Interviewer: A phenylalanine sits among charged residues on one helix of our target, a helix-turn-helix domain protein, and a 91-residue minibinder is modelled against it.

The target sequence is: MSSLSERIQFALDLRGMKQVDLAKRLNLSRSAISQIMAGKTKSFSAENALRMAKCLDINPYWLILGEGKPEFNSAGTPTPEAAEAASLIDQMPNQQRKMTLNIITQIMKPLDDV

The starting binder is: SDHATMARLARNLKRRYPGKPERMYRAARRRARILSNEPLSPALEARVGVNFLRAFGIDAWREGDSVRVAGEDRPLTSASDVIAAVRRHAR

Backbone model:
């Protein structure tokens, strides 16, 4: 299980932010952010946790509890077919990936006649 | 998806560790473990390597538990081999 500080750093890297940027947005001192990253604060309030998750654009349940995924997506959990397709495409060189996506795109086009 | 998340992380980690591919690779491995919430499987290790190389514009893909690179006949199976490929192929 990852620690809170590991998940905060993960989110910073995901968003291309530095700890100083987060501290500034949350109006936290360098000492305060350092204590959070060291896991030494007992009083990390629910409000501060939600503000942090909003700032990082991250799932607050994942940030605080380590449960679920770091990002909410509108599609939710991918179907087994979508997961398998991603795995297969990942095993292709660039030209083959492009050809495969083009074929999928052609299949996905709606019928224009009616 | 986890694939898109890992790819984005690799690109941002490259910017964070300019000229430090060993540090970038270690950070990428840590992030993959955090995202999966599991010990790194050989398949996940290979995906880390693929996303690492792709962040440098290298045409790479996963073949089973190995990393393949365009223009090379042999699969890459270790972190040092993957890191060394940056020196051979990066622009």
């Amino acid at each position: 299980m990852s620690s809170l500080s590991e998940r905060i750093q993960f989110a910073l890297d995901l968003r291309g932010m530095k700890q100083v940027d987060l501290a500034k947005r949350l109006n936290l001192s360098r000492s305060a952010i350092s204590q959070i990253m060291a896991g030494k604060t007992k009083s990390f309030s629910a409000e501060n946790a939600l503000r942090m998750a909003k700032c990082l654009d991250i799932n607050p349940y994942w940030l605080i509890l380590g449960e679920g995924k770091p990002e909410f997506n509108s599609a939710g959990t991918p179907t087994p077919e979508a997961a398998e397709a991603a795995s297969l495409i990942d095993q292709m060189p660039n030209q083959q990936r492009k050809m495969t996506l083009n074929i999928i795109t052609q299949i996905m086009k709606p019928l224009d006649d009616v | 998806s986890d694939h898109a998340t890992m790819a984005r992380l690799a690109r941002n980690l490259k910017r964070r560790y300019p000229g430090k591919p060993e540090r970038m690779y270690r950070a990428a491995r840590r992030r993959a473990r955090i995202l999966s919430n599991e010990p790194l499987s050989p398949a996940l290790e290979a995906r880390v390597g693929v996303n690492f190389l792709r962040a440098f514009g290298i045409d790479a893909w996963r073949e089973g538990d190995s990393v393949r690179v365009a223009g090379e006949d042999r699969p890459l199976t270790s972190a040092s081999d993957v890191i060394a490929a940056v020196r051979r192929h990066a622009r």

How should we read what follows?

Designer: Every structure and every change in binding is a computed prediction, not an observation. That phenylalanine is the target's Phe10, flanked by Glu6, Asp13 and Leu14, with the loop bearing Lys69 and Glu71 nearby. The binder's first two helices cover this patch, while other parts reach the target's stretch from Ala86 to Arg97.

Interviewer: The binder's Arg31, on helix 2, lies against the target's Phe10 and forms a salt bridge with Asp13. Tell me whether the R31W variant gains or loses affinity.

Designer: It is predicted to lose a great deal, and no reliable binding arrangement emerges. Tryptophan gives up the salt bridge, and its bulky double ring may fit poorly here.

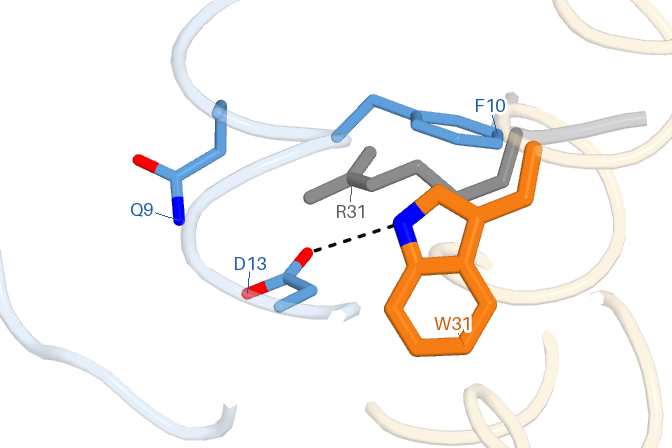
R31W near the target's Gln9, Phe10 and Asp13, with the old side chain gray, the new one orange and target residues blue. Dashes in these pictures mark polar contacts in a single prediction; the text follows the consensus of the predictions, so the two can differ.

Interviewer: Is R31M, replacing the same arginine, an improvement over the running best, our starting design?

Designer: No, it's a large predicted step backward, again with no settled pose. Methionine is long and flexible but offers Asp13 no hydrogen bond, so a greasy chain alone seems insufficient.

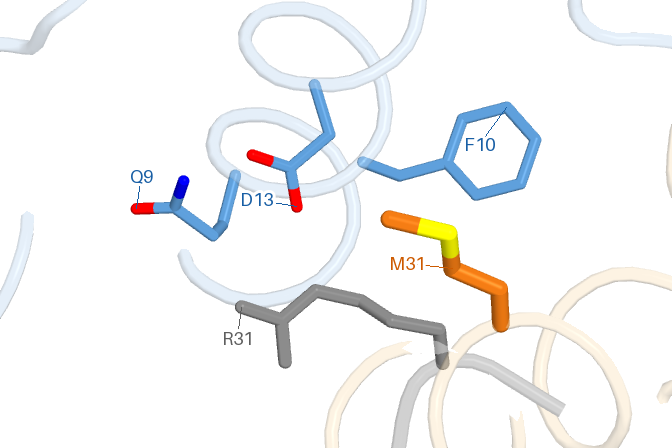
R31M beside the target's Gln9, Phe10 and Asp13.

Interviewer: Take H3W/R16I/N37L/D59L. On helix 1, the binder's His3 touches the target's Ala86 and Arg16 pairs with Asp13. In the binder's loops, Asn37 grazes Met1 and Ser2, while Asp59 hydrogen-bonds to the Asn94 backbone and pairs with Arg97. Would this variant bind better or worse?

Designer: Far worse, by prediction, and it cannot be placed with confidence. Trading polar residues for hydrophobic ones removes salt bridges, which may matter, but no single substitution can be blamed.

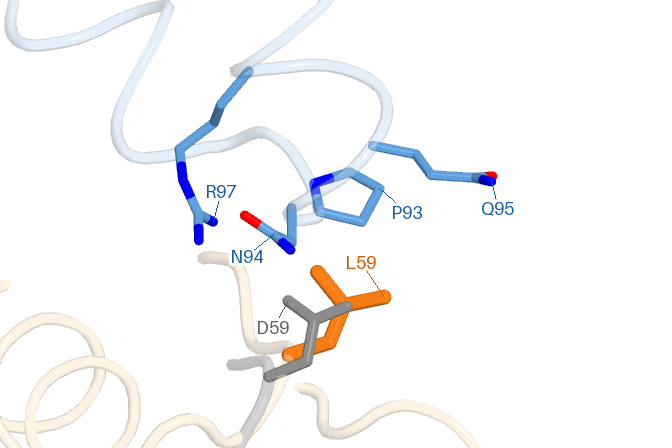
D59L, with the variant laid onto the earlier design's pose, near the target's Pro93, Asn94, Gln95 and Arg97.

Interviewer: The binder's Ile34, on helix 2, rests against the target's Ser2, Glu6 and Phe10. Could I34A cost some grip?

Designer: Yes, the predicted grip loosens sharply, and the pose becomes uncertain. Alanine is probably too small to cover Phe10 as isoleucine does.

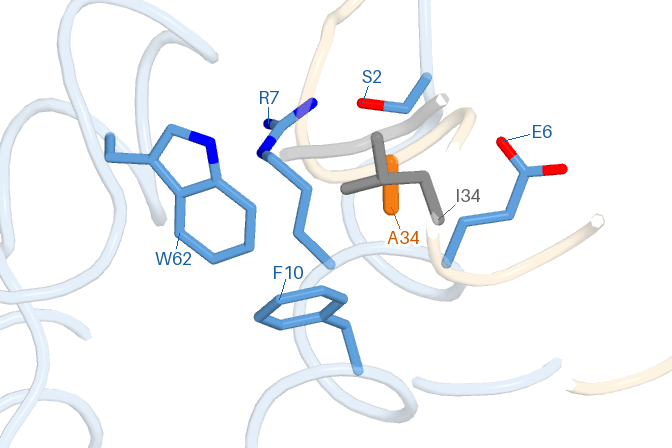
I34A among the target's Ser2, Glu6, Arg7, Phe10 and Trp62.

Interviewer: On the binder's first strand, Arg62 hydrogen-bonds to the target's Ser87, touches Gln91, and holds Asp90 through both a salt bridge and a backbone hydrogen bond. What's R62E likely to do to binding?

Designer: Likely nothing much. The glutamate merely brushes Gln91. Since those bonds vanish at no evident predicted cost, this part of the interface probably contributes little.

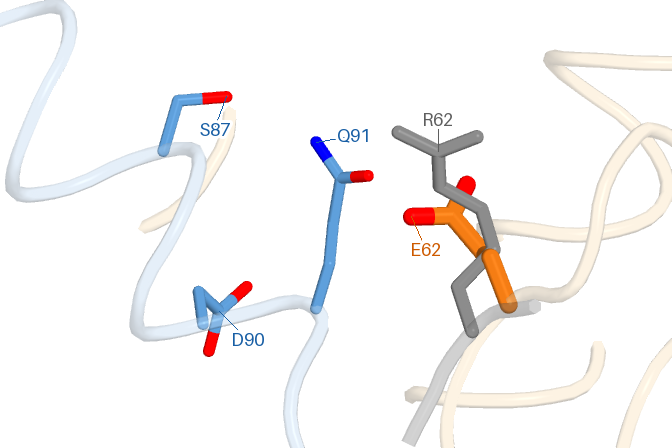
R62E near the target's Ser87, Asp90 and Gln91.

Interviewer: D2Q/R16L/R31Q/R54Q alters binder residues that form salt bridges: Asp2 with the target's Lys69, Arg16 and Arg31 with Asp13, and Arg54, on helix 3, with Asp90. Does it gain or lose affinity?

Designer: It loses predicted affinity and has no dependable pose. Stripping both charged partners from Asp13 is a plausible cause, though the substitutions cannot be separated.

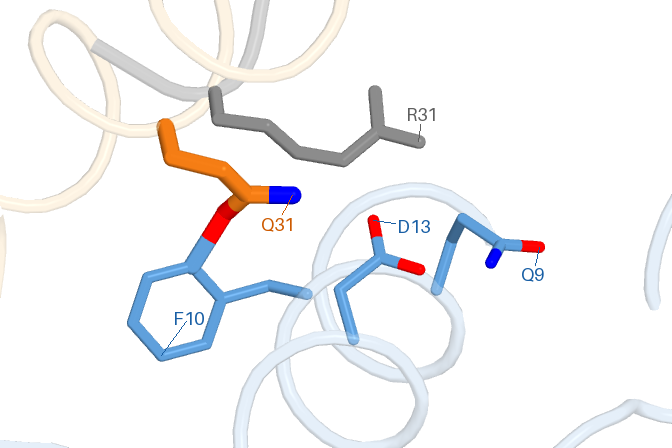
R31Q beside the target's Gln9, Phe10 and Asp13.

Interviewer: Is H3R, replacing the binder histidine that touches the target's Ala86, an improvement?

Designer: No, it's predicted to be on par. The arginine finds no lasting partner. Elsewhere, the binder's Thr5 meets the target's Leu14, and Arg62 loses its bond to Ser87. The Ala86 contact looks dispensable.

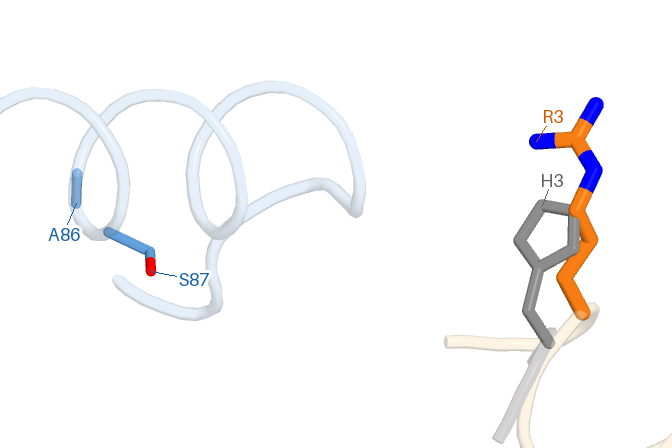
H3R near the target's Ala86 and Ser87.

Interviewer: The binder's Ala60, on the first strand, only skims the target's Arg97. Would A60I bind better or worse?

Designer: About the same, in the model. Isoleucine makes no stable contact, and the pose shifts. The binder's Thr5 reaches Leu14, while Arg54 parts from Asp90 and from the like-charged Arg97, and Asp59 loses its bond to Asn94. Again, that far stretch seems to matter little.

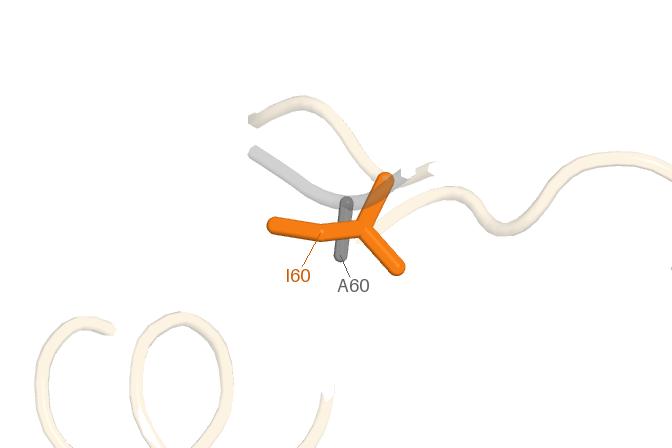
A60I, with no target residue close enough to be drawn.

Interviewer: The binder's Leu35, on helix 2, nestles against the target's Phe10 and Pro70. Could L35Y cost some grip?

Designer: No, the predicted grip tightens, and this becomes the running best. Tyrosine keeps those contacts, extends to Lys69 and Glu71, and makes a backbone hydrogen bond with Lys69 and a hydrogen bond to Glu71. The binder's Thr5 also meets Leu14, although the salt bridges from Asp2 to Lys69 and Arg8 to Glu71 disappear. A ring with a polar tip probably suits a spot where a hydrophobic patch meets a charged loop.

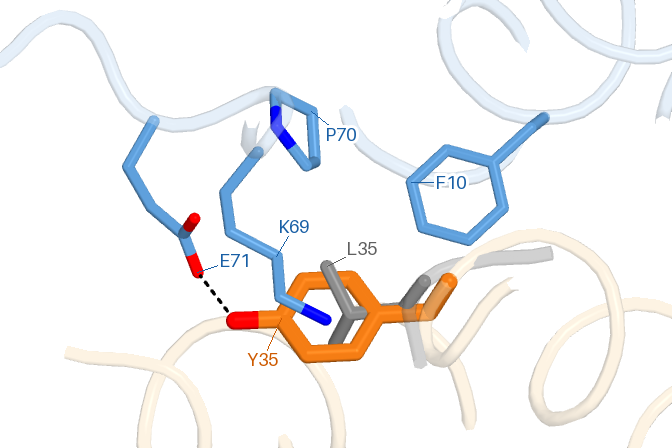
L35Y with the target's Phe10, Lys69, Pro70 and Glu71.

Interviewer: With Tyr35 carried forward, what's S1H likely to do? The binder's first residue just grazes the target's Glu71.

Designer: Likely nothing to predicted binding. Histidine leans on the target's Pro78, and the binder's Met6 picks up Phe10, but a chain end may be too mobile to add much. Serine stays.

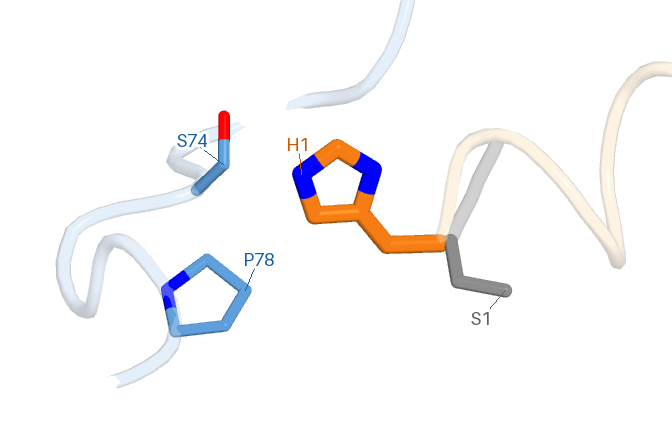
S1H near the target's Ser74 and Pro78.

Interviewer: Consider D2E/H3K/L9F/R47S. The binder's Asp2 now skims the target's Glu71, His3 touches Ala86 and Asp90, Leu9 on helix 1 sits against Phe10, Asp13 and Leu14, and Arg47 on helix 3 brushes Asp90. Does affinity rise or fall?

Designer: Predicted affinity falls steeply, with no trustworthy pose. Leu9 is the most central of these, so phenylalanine may crowd the patch, but that substitution isn't isolated.

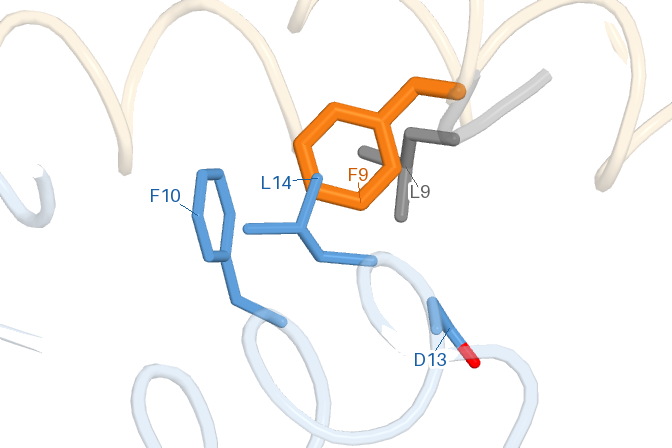
L9F against the target's Phe10, Asp13 and Leu14.

Interviewer: D2E/R8E/L9I/L13A lies entirely on helix 1. Besides Asp2 and Leu9, it replaces the binder's Arg8, which touches the target's Leu14 near the like-charged Arg15, and Leu13, which touches Asp13. Is it an improvement?

Designer: No, it's a big predicted step backward, and the binder finds no clear seat. Glutamate might have suited Arg15, but reshaping one leucine and shortening another could spoil the helix's fit. Which change dominates is unknown.

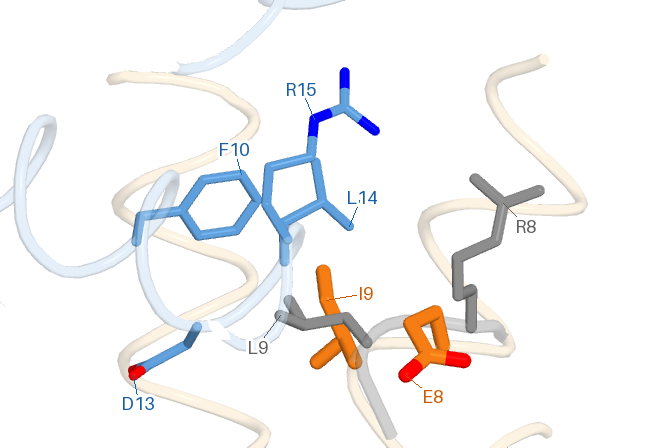
L9I and R8E near the target's Phe10, Asp13, Leu14 and Arg15.

Interviewer: The binder's Arg31 still lies on the target's Phe10 and pairs with Asp13. Would R31Y bind better or worse than the running best?

Designer: Better, by prediction, so it is carried forward. Tyrosine contacts Gln9, Phe10 and Asp13, and hydrogen-bonds to Asp13. The binder's Arg16 also settles against Asp13, while His3 leaves Ala86 and Asn12 leaves Gly16. So the positive charge isn't essential. The position seems to want cover for Phe10 plus a well-placed donor for Asp13. Methionine lacks the donor, and tryptophan may hold its own in the wrong place, although both were assessed before Tyr35 arrived.

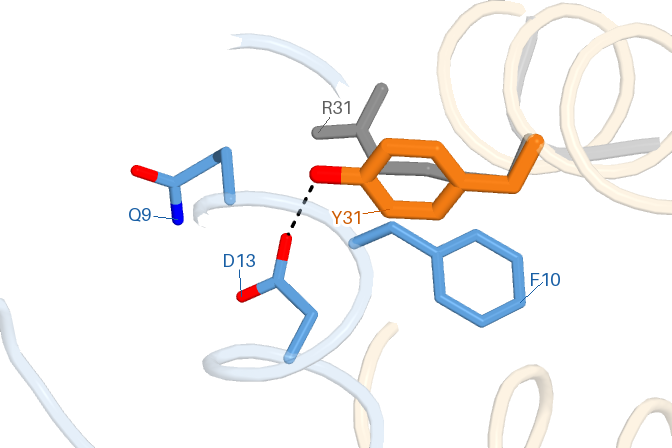
R31Y beside the target's Gln9, Phe10 and Asp13.

Interviewer: The binder's His89, on helix 4, has no persistent contact with the target. Could H89R cost any grip?

Designer: No, the predicted grip stays as before. Arginine finds no partner either, as you might expect away from the interface, and the running best is unchanged.

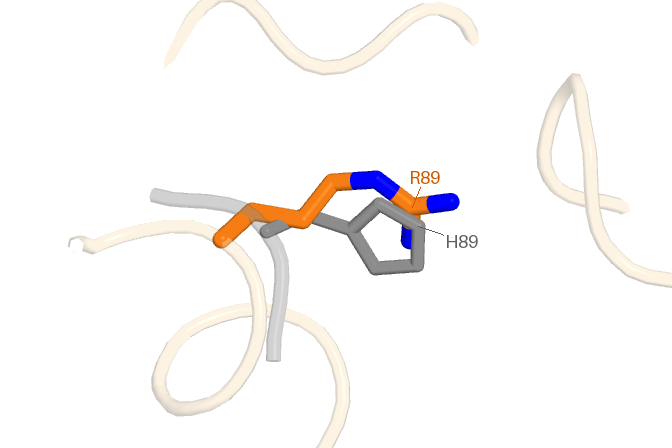
H89R, with no target residue near enough to be drawn.

Interviewer: What's R33M/V50A/W61T/H89R likely to do? The binder's Trp61, on the first strand, lies against the target's Gln91, Met92 and Pro93. Arg33 on helix 2, Val50 on helix 3 and His89 make no regular contact.

Designer: Likely enhance binding, and it becomes the running best. None of the new residues holds the target steadily. The binder's Arg30 gains a salt bridge with the target's Glu6, while His3 and Arg54 lose contacts with Asp90, and Tyr31 with Gln9. The effect may be indirect, and the contacts don't fully explain it. H89R alone was neutral, and the others cannot be credited individually.

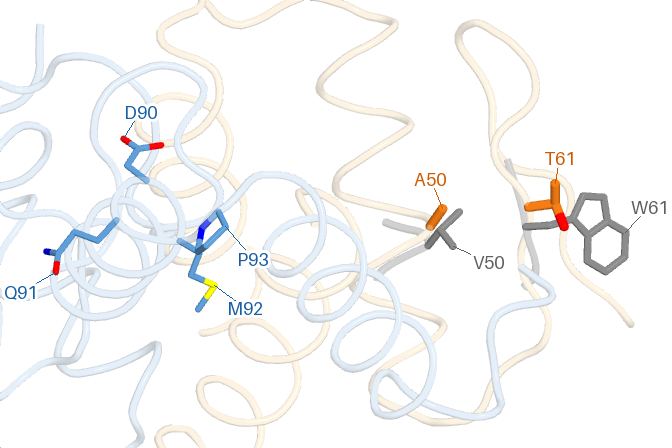
W61T and V50A, with the target's Asp90, Gln91, Met92 and Pro93.

Interviewer: In R8K/L13F/R16I/I34V, the binder's Arg8 touches the target's Leu14, Leu13 and Arg16 both engage Asp13, and Ile34 covers Ser2, Glu6 and Phe10. Does it gain or lose affinity?

Designer: It loses heavily in the prediction, and no convincing pose remains. It removes the salt bridge to Asp13 and trims the side chain beside Phe10. That echoes earlier setbacks, but the cause could lie with any of these substitutions.

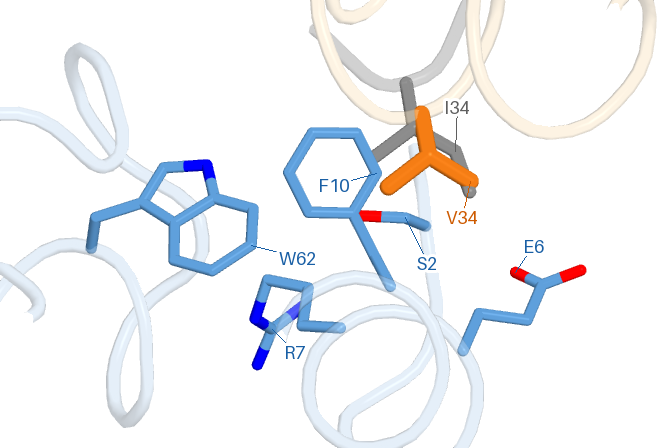
I34V among the target's Ser2, Glu6, Arg7, Phe10 and Trp62.

Interviewer: Which design comes out best overall?

Designer: The one carrying R31Y/R33M/L35Y/V50A/W61T/H89R. It is predicted to bind far better than the start, with a confidently modelled interface.

Its sequence is: SDHATMARLARNLKRRYPGKPERMYRAARRYAMIYSNEPLSPALEARVGANFLRAFGIDATREGDSVRVAGEDRPLTSASDVIAAVRRRAR

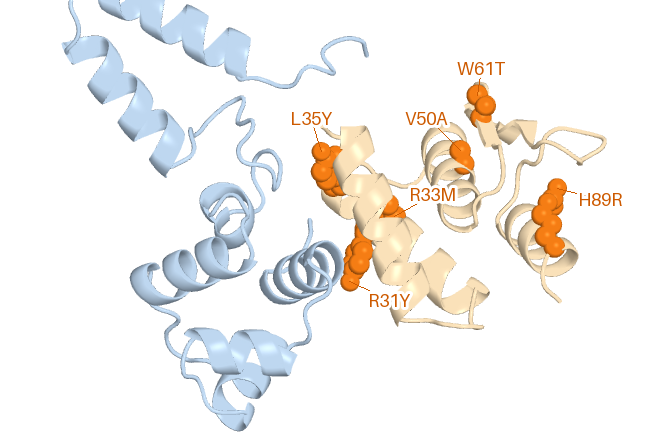
The final complex, with the target pale blue, the binder pale orange and side chains that differ from the start as orange spheres.

Interviewer: So what does this target want from a binder?

Designer: The predictions favor two helices enclosing the target's Phe10 with the binder's Leu9, Tyr31, Ile34 and Tyr35. Position 34 wants substantial hydrophobic bulk. Positions 31 and 35 favor tyrosine, whose ring covers Phe10 while the residue also hydrogen-bonds to Asp13 or to the Lys69 and Glu71 loop.

Around that core, the binder's Arg16 pairs with the target's Asp13 and Arg30 with Glu6, Asn12 bonds to the backbone of Asp13 and Leu14, and Thr5 bonds to Glu71. Keeping Leu9, Leu13 and Arg16 looks prudent, though they changed only in combinations.

The predictions argue against alanine at 34, tryptophan or methionine at 31, and leaving Asp13 without polar partners. They give little reason to pursue the target's stretch from Ala86 to Arg97, which the final design does without.